Scientist: The target is a cold shock domain-containing protein from Alphaproteobacteria, possibly just one domain of it, and the binder is a nanobody.

Target: MRQGKVKWYNGKKCFGFITPDTPNENGNTDDVFVHSSSLKAAGIRFLNENDIVEFEEEVRNDKLSATTITLIQRDEESARRFQERRAERRRAIEDRKQREEKSTRRGFAFWKK

Starting nanobody: QVQLAESGGGLVQPGGSLRLSCSASGGSSSIYYTGWYRQAPGKQRELVASIIVYVFEITNYADSVKGRFTISRDNVEKRVYLEMNNLKPEDTAVYYCNADTPKGSYWGQGTQVTVSS

Modelled complex:
């Protein structure tokens, strides 16, 4: 198993990449592909940039792919930024809800993002 | 610098079929993700189907289209298809192709699909 840092992960697209800390047995330093199926198997819901992970890998189509992955440590800065953005979104949603609940008018058009 | 072009949209009756095509030109970048998205008037753009081709081929579908739509890729022509069967009025939307490469994410101009009697 090798350790690495999450380069990025896009939860909507269900994949991302890990930058290994060290070369593998063959001296390969390439980024390692990770798919949400490996995360789900490990009980991991998401990854943030710079999270520290441990992984096993395979070579497929001359590229490295994670097969087993373990979350070792969340990056504190990335986790704080993530929680701050979530809190801001929740407050905005709650403020909109409260404003709407206090209104006596009906007939709002609803949009979804 | 990748340029995407969608084709295959049009007007079809409920229960009908269409095949959308997304072709890529320009640059030498390798596309490793292609997604079909759709946007109906007044709604947000939503993922319909996607295909990842990097270490292996992975397809994903929105629940609303599973069993009716099929995404596929032609490696030789660098084309991605969306076969749409048993179309319903709620499938009416502008359909967009999205592709990711190491250099960036690119979008097509969209193709209109209208399902109406």
């Amino acid at each position: 198993m090798r350790q690495g840092k999450v380069k990025w992960y896009n939860g909507k697209k269900c994949f991302g990449f890990i930058t290994p800390d060290t070369p593998n047995e063959n001296g390969n330093t390439d980024d390692v592909f990770v798919h949400s199926s490996s995360l789900k198997a490990a009980g991991i819901r998401f990854l943030n940039e710079n999270d520290i992970v441990e992984f096993e890998e395979e070579v497929r189509n001359d590229k490295l792919s994670a097969t087993t992955i373990t979350l070792i440590q969340r990056d504190e800065e990335s986790a704080r930024r993530f929680q701050e953005r979530r809190a801001e979104r929740r407050r905005a949603i709650e403020d909109r809800k409260q404003r709407e609940e206090k209104s006596t008018r009906r007939g709002f058009a609803f949009w979804k993002k | 610098q990748v340029q995407l072009a969608e084709s295959g949209g049009g007007l079809v009756q409920p229960g009908g079929s269409l095949r959308l095509s997304c072709s890529a030109s320009g640059g030498s970048s390798s596309i490793y993700y292609t997604g079909w998205y759709r946007q109906a008037p007044g709604k947000q753009r939503e993922l319909v189907a996607s295909i990842i081709v990097y270490v292996f081929e992975i397809t994903n579908y929105a629940d609303s289209v599973k069993g009716r739509f099929t995404i596929s890729r032609d490696n030789v022509e660098k084309r991605v298809y969306l076969e749409m069967n048993n179309l319903k009025p709620e499938d009416t939307a502008v359909y967009y192709c999205n592709a990711d490469t190491p250099k960036g994410s690119y979008w097509g101009q969209g193709t209109q699909v209208t399902v109406s009697s």

How does the starting design sit?

Colleague: It has no reliable placement on the target. Every structure and binding outcome here is a computer prediction, with nothing measured. Residues are numbered sequentially along each chain, without an antibody numbering scheme.

Scientist: What does Y32H do in the binder's CDR1?

Colleague: It is predicted to be neutral. Histidine offers a smaller, more polar ring, but the binder remains unsettled, so we keep the starting design.

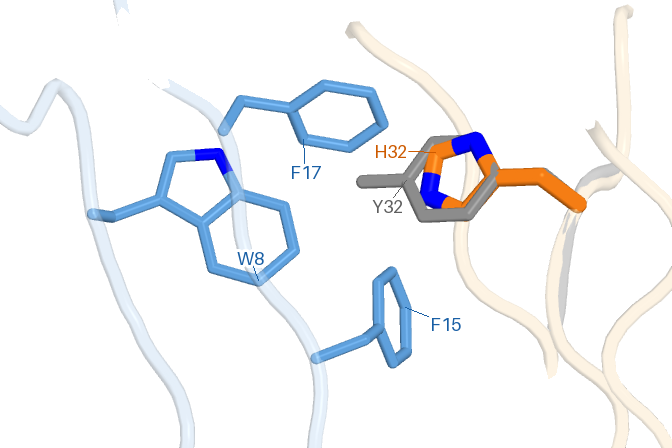
Y32H near target Trp8, Phe15 and Phe17, with the old binder overlaid on the new pose; close-ups show old side chains gray, new ones orange and target residues blue. Dashes in these pictures mark polar contacts in a single prediction; the text counts only contacts that most of the models share.

Scientist: What about Y33D, V55E and D100E, one in each CDR?

Colleague: The predicted effect is negative. The variant adds two negative charges and lengthens an acidic side chain, but there are no trustworthy contacts to explain the decline.

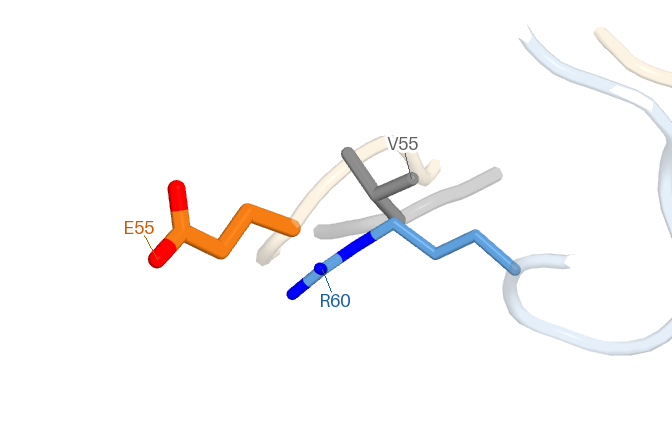
V55E near target Arg60, with the old binder overlaid.

Scientist: And Y32R and Y33S, with I58V in CDR2?

Colleague: They are predicted to weaken binding. CDR1 loses two aromatic rings, though with the placement still uncertain, the cause is unclear.

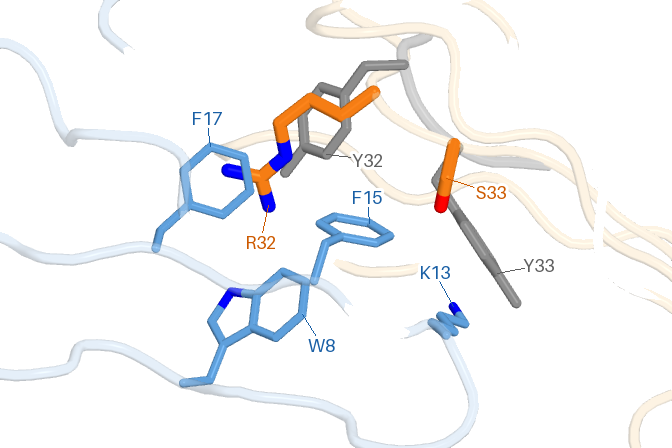
Y32R and Y33S near target Trp8, Lys13, Phe15 and Phe17, with the old binder overlaid.

Scientist: Suppose we combine Y33G with Y54L and F56Y in CDR2.

Colleague: Predicted binding is about the same. Two rings go and another gains a hydroxyl, yet no dependable pose emerges.

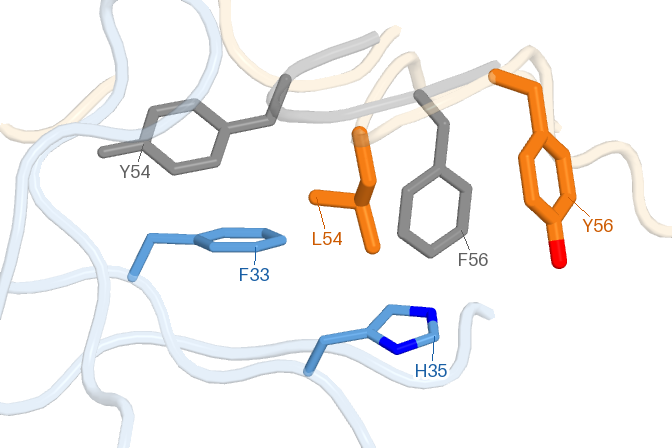
Y54L and F56Y near target Phe33 and His35, with the old binder overlaid.

Scientist: How does Y32F fare?

Colleague: It comes out neutral in the predictions. Removing just the hydroxyl leaves the binder as unsettled as before.

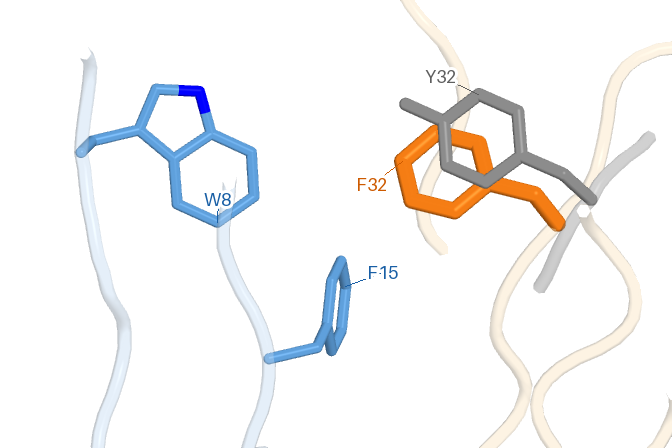
Y32F near target Trp8 and Phe15.

Scientist: What of Y33R, Y54H and D100E?

Colleague: That combination is predicted to be deleterious. Two tyrosines give way to more polar residues, but without a credible pose I can't say why it suffers.

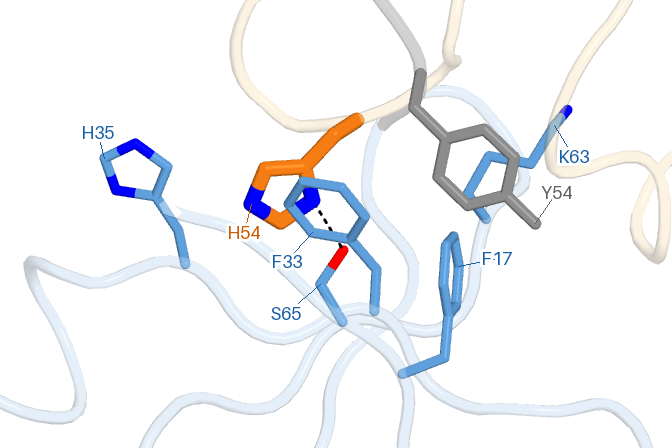
Y54H near target Phe17, Phe33, His35, Lys63 and Ser65.

Scientist: And Y33N, I52T in CDR2 and S105A in CDR3?

Colleague: The prediction is weaker binding. Nonpolar surface shrinks at binder positions 33 and 52, though the contacts are too uncertain to interpret. The starting design is still the best design so far.

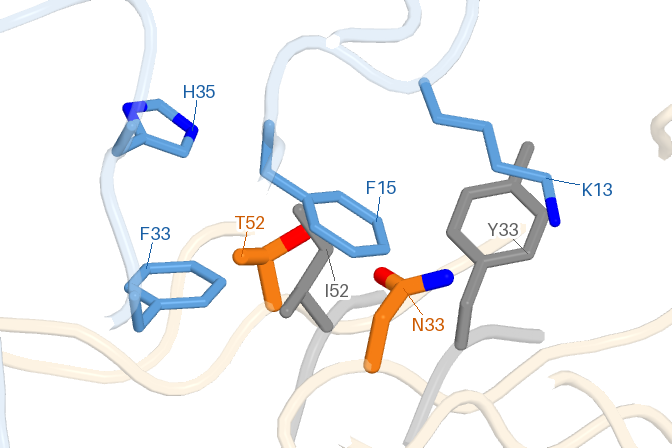
I52T and Y33N near target Lys13, Phe15, Phe33 and His35, with no other edit shown.

Scientist: What happens with V55G and F56N in CDR2, plus P102D in CDR3?

Colleague: They are predicted to strengthen binding greatly, and all three carry forward. The binder now has a well-defined pose against the target's strands and neighboring loops. Its Gly55 backbone hydrogen-bonds to target Asn61, and its Asn56 rests against target Arg60, while its Asp102 makes no lasting contact. Glycine's flexibility and the loss of two hydrophobic side chains may help CDR2 fit this polar edge, but no edit can be credited alone.

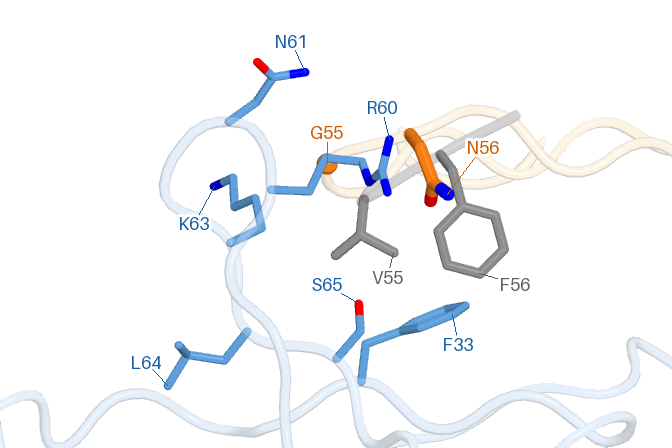
V55G and F56N near target Phe33, Arg60, Asn61, Lys63, Leu64 and Ser65.

Scientist: From that design, what do I58R, and N98E and D100A in CDR3, do?

Colleague: Their predicted effect is negative. Binder Arg58 lies against target Phe33 and His35, as isoleucine does. Binder Glu98 turns a hydrogen bond to target Lys13 into a salt bridge, but Ala100 gives up aspartate's packing and salt bridge with that lysine. That loss, or placing a charge against an aromatic patch, may outweigh the new pairing.

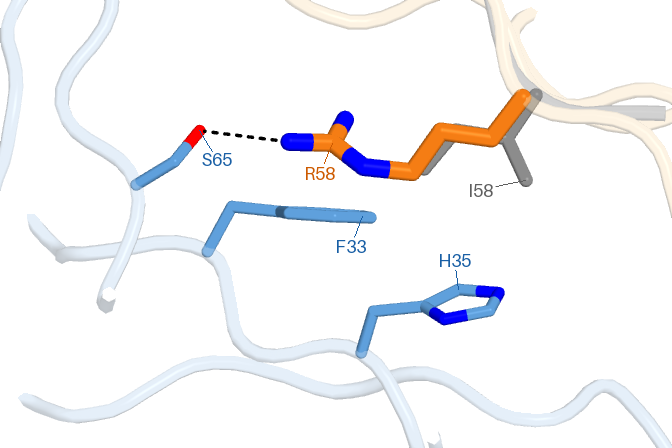
I58R near target Phe33, His35 and Ser65.

Scientist: And N98T alone?

Colleague: It is predicted to weaken binding. The binder's Asn98 hydrogen-bonds to target Lys13, whereas threonine makes no consistent contact. The shorter, branched side chain probably cannot reach the lysine's amino group.

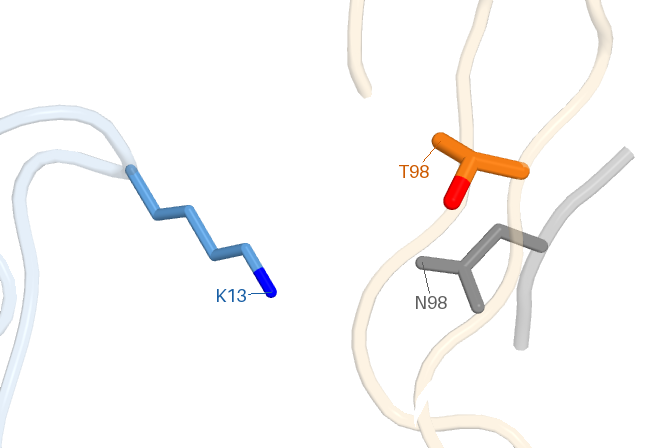
N98T near target Lys13.

Scientist: What about Y54F?

Colleague: The predicted effect is negative. Either binder ring lies against target Phe17, Phe33 and Lys63, so the contacts don't explain it. The hydroxyl may suit the partly polar surroundings, although no specific hydrogen bond shows that.

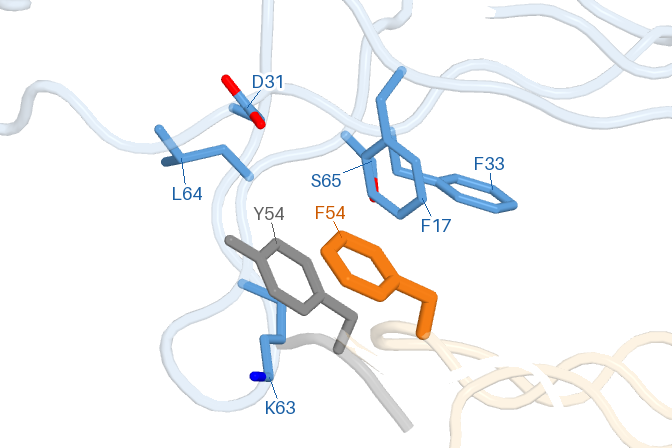
Y54F near target Phe17, Asp31, Phe33, Lys63, Leu64 and Ser65.

Scientist: How about S30P in CDR1, with D100F and S105D?

Colleague: This variant is predicted to be beneficial, and becomes the best design so far. Binder Phe100 gives up aspartate's salt bridge to target Lys13, but still leans on that lysine and adds packing against target Trp8 and Phe15. Binder Asp105 forms a salt bridge with Lys13, which serine only grazes. Binder position 30 stays out of contact. Plausibly, CDR3 gains by covering exposed aromatic rings while still pairing the lysine's charge, though the edits aren't separated.

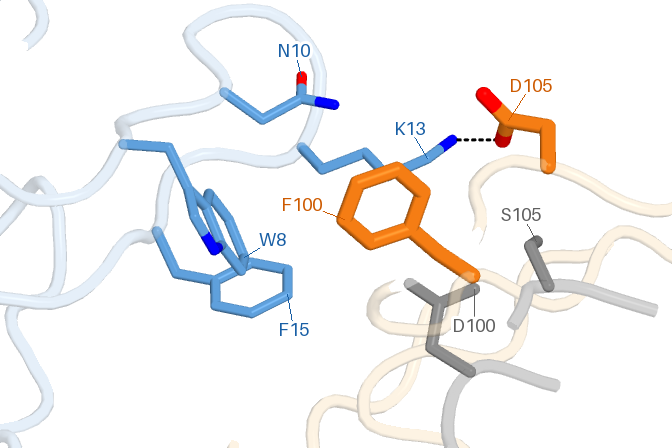
D100F and S105D near target Trp8, Asn10, Lys13 and Phe15.

Scientist: What does Y54E do to that design?

Colleague: It is predicted to be deleterious. The binder's glutamate touches the same target residues, Phe17, Phe33 and Lys63, without forming a salt bridge to the lysine. A carboxylate is probably a poor substitute for a ring against two phenylalanines.

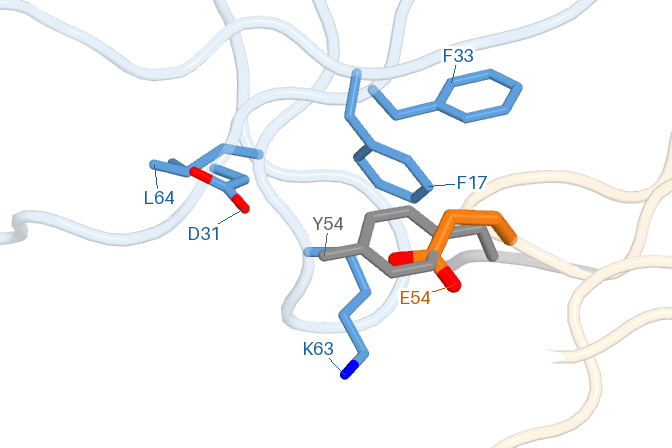
Y54E near target Phe17, Asp31, Phe33, Lys63 and Leu64.

Scientist: And Y32R, Y54I and F100M together?

Colleague: Predicted binding falls sharply. Binder Arg32 keeps tyrosine's contacts with target Trp8, Phe15 and Phe17 and pairs with target Asp31, but sits near the like charge of target Lys7. Binder Ile54 loses target Phe17, and binder Met100 trades target Phe15 for Asn10.

Elsewhere, binder Asp102 gains a salt bridge to target Lys7 and a hydrogen bond to Trp8, and binder Asn56 meets target Asn61. However, the binder's Gly55 loses its hydrogen bond and its Ile58 leaves target His35. The new polar contacts apparently cannot make up for these losses and three missing rings.

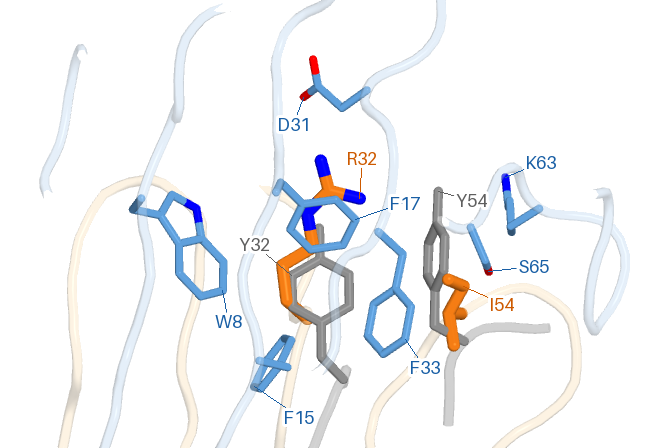
Y32R and Y54I near target Trp8, Phe15, Phe17, Asp31, Phe33, Lys63 and Ser65.

Scientist: What comes of I52L, N56R and N98W?

Colleague: The predicted effect is strongly negative, and the pose is no longer reliable. In the best design so far, binder Ile52 nestles against target Phe15 and Phe33, binder Asn56 against target Arg60, and binder Asn98 bonds to target Lys13. A reshaped hydrophobic contact, arginine facing arginine, or a bulky ring replacing a hydrogen-bond partner could each contribute.

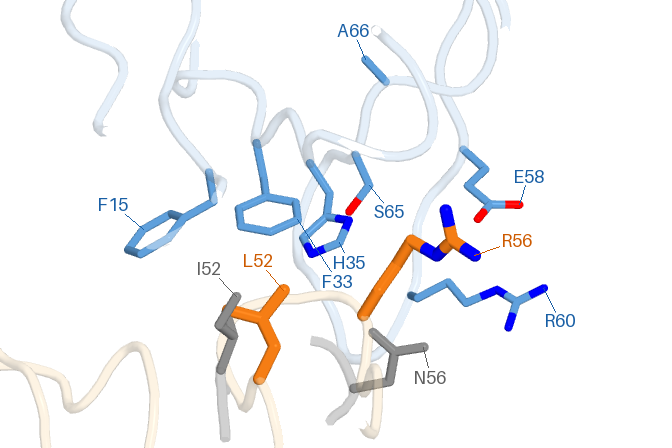
I52L and N56R near target Phe15, Phe33, His35, Glu58, Arg60, Ser65 and Ala66.

Scientist: And G104R, in CDR3?

Colleague: It is predicted to strengthen binding, so it is carried forward. Neither glycine nor arginine holds a contact with the target. Nearby, binder Phe100 gains target Asn10, and binder Lys103 settles against target Trp8, which binder Tyr32 leaves. The benefit may be indirect, with the replacement of flexible glycine changing how the loop lies.

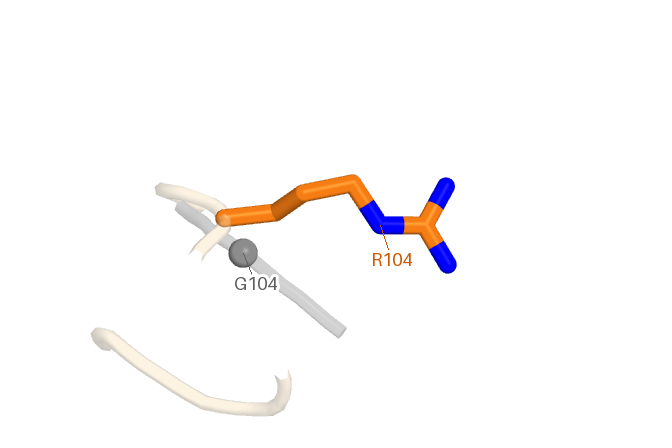
G104R, with no target residue close enough to be drawn.

Scientist: What about Y32A, I52W and Y54D?

Colleague: They are predicted to be severely deleterious, and the binder loses its defined placement. The original three side chains together cover target Phe15, Phe17 and Phe33. Removing two rings while forcing a larger one in at binder position 52 probably spoils that fit.

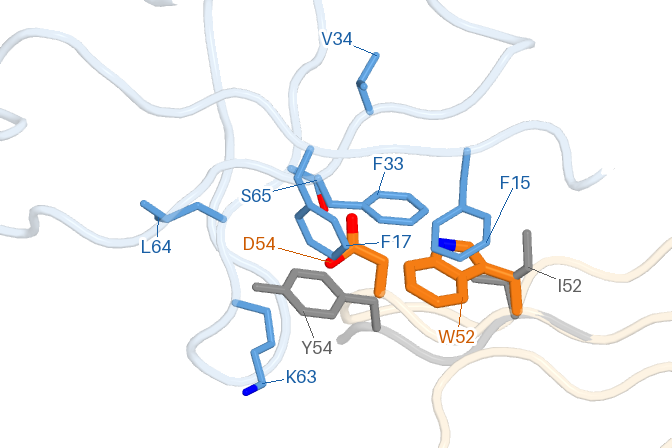
Y54D and I52W near target Phe15, Phe17, Phe33, Val34, Lys63, Leu64 and Ser65, with the variant overlaid on the earlier pose.

Scientist: How does N56D fare?

Colleague: It is predicted to be neutral, so asparagine stays. The binder's aspartate keeps the packing against target Arg60, adds a salt bridge to it and hydrogen-bonds to target Asn61. Those gains may only repay the cost of pulling charged groups away from water.

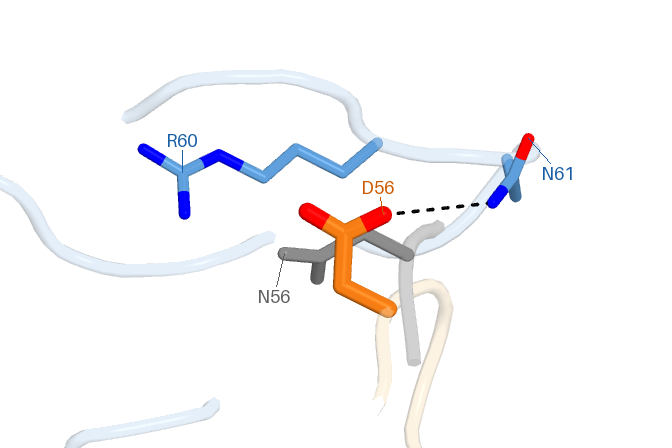
N56D near target Arg60 and Asn61.

Scientist: And Y32E, Y33N and Y54W?

Colleague: Binding is predicted to weaken greatly. Binder Glu32 loses target Phe17 and binder Asn33 loses target Lys13, leaving each touching only target Phe15. Binder Trp54 keeps tyrosine's contacts and adds a hydrogen bond to the backbone of target Leu64. Reduced aromatic coverage by CDR1 is a likely cause, though tryptophan's own effect is unknown.

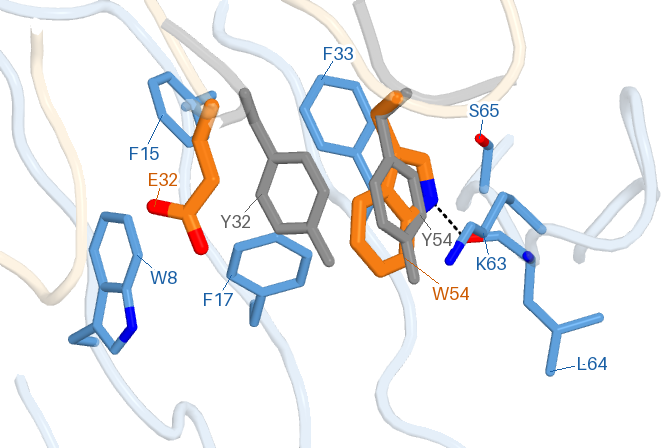
Y54W and Y32E near target Trp8, Phe15, Phe17, Phe33, Lys63, Leu64 and Ser65.

Scientist: Which design is best overall?

Colleague: The one carrying S30P, V55G, F56N, D100F, P102D, G104R and S105D. Its predicted binding is far stronger than the starting design's, with a confidently modelled interface.

Final nanobody: QVQLAESGGGLVQPGGSLRLSCSASGGSSPIYYTGWYRQAPGKQRELVASIIVYGNEITNYADSVKGRFTISRDNVEKRVYLEMNNLKPEDTAVYYCNAFTDKRDYWGQGTQVTVSS

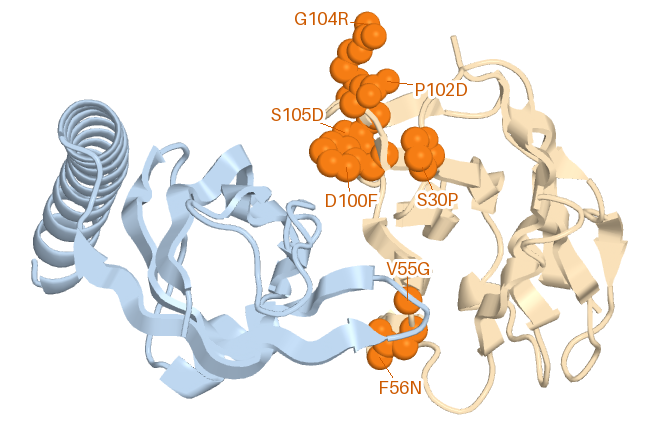
The final complex, with the target pale blue, the binder pale orange and side chains that differ from the start as orange spheres.

Scientist: So what does this target want from a binder?

Colleague: The predictions favor aromatic and hydrophobic cover for the target's Trp8, Phe15, Phe17 and Phe33. The binder supplies it through Tyr32, Tyr33, Ile52, Tyr54, Ile58 and Phe100, with Lys103 also lying against target Trp8. At binder position 54, tyrosine is preferred over both phenylalanine and glutamate.

They also favor polar partners for target Lys13: hydrogen bonds from the binder's Asn98 and framework Tyr37, and a salt bridge from its Asp105. Beside target Arg60 and Asn61, the favored binder has glycine at 55 and asparagine or aspartate at 56. Arginine at binder position 104 seems to help indirectly.

The predictions argue against threonine at binder position 98 and against combinations that strip rings from the aromatic patch or add bulk at 52 or 98, though those grouped edits leave individual blame uncertain. An extra salt bridge or hydrogen bond does not by itself ensure better predicted binding.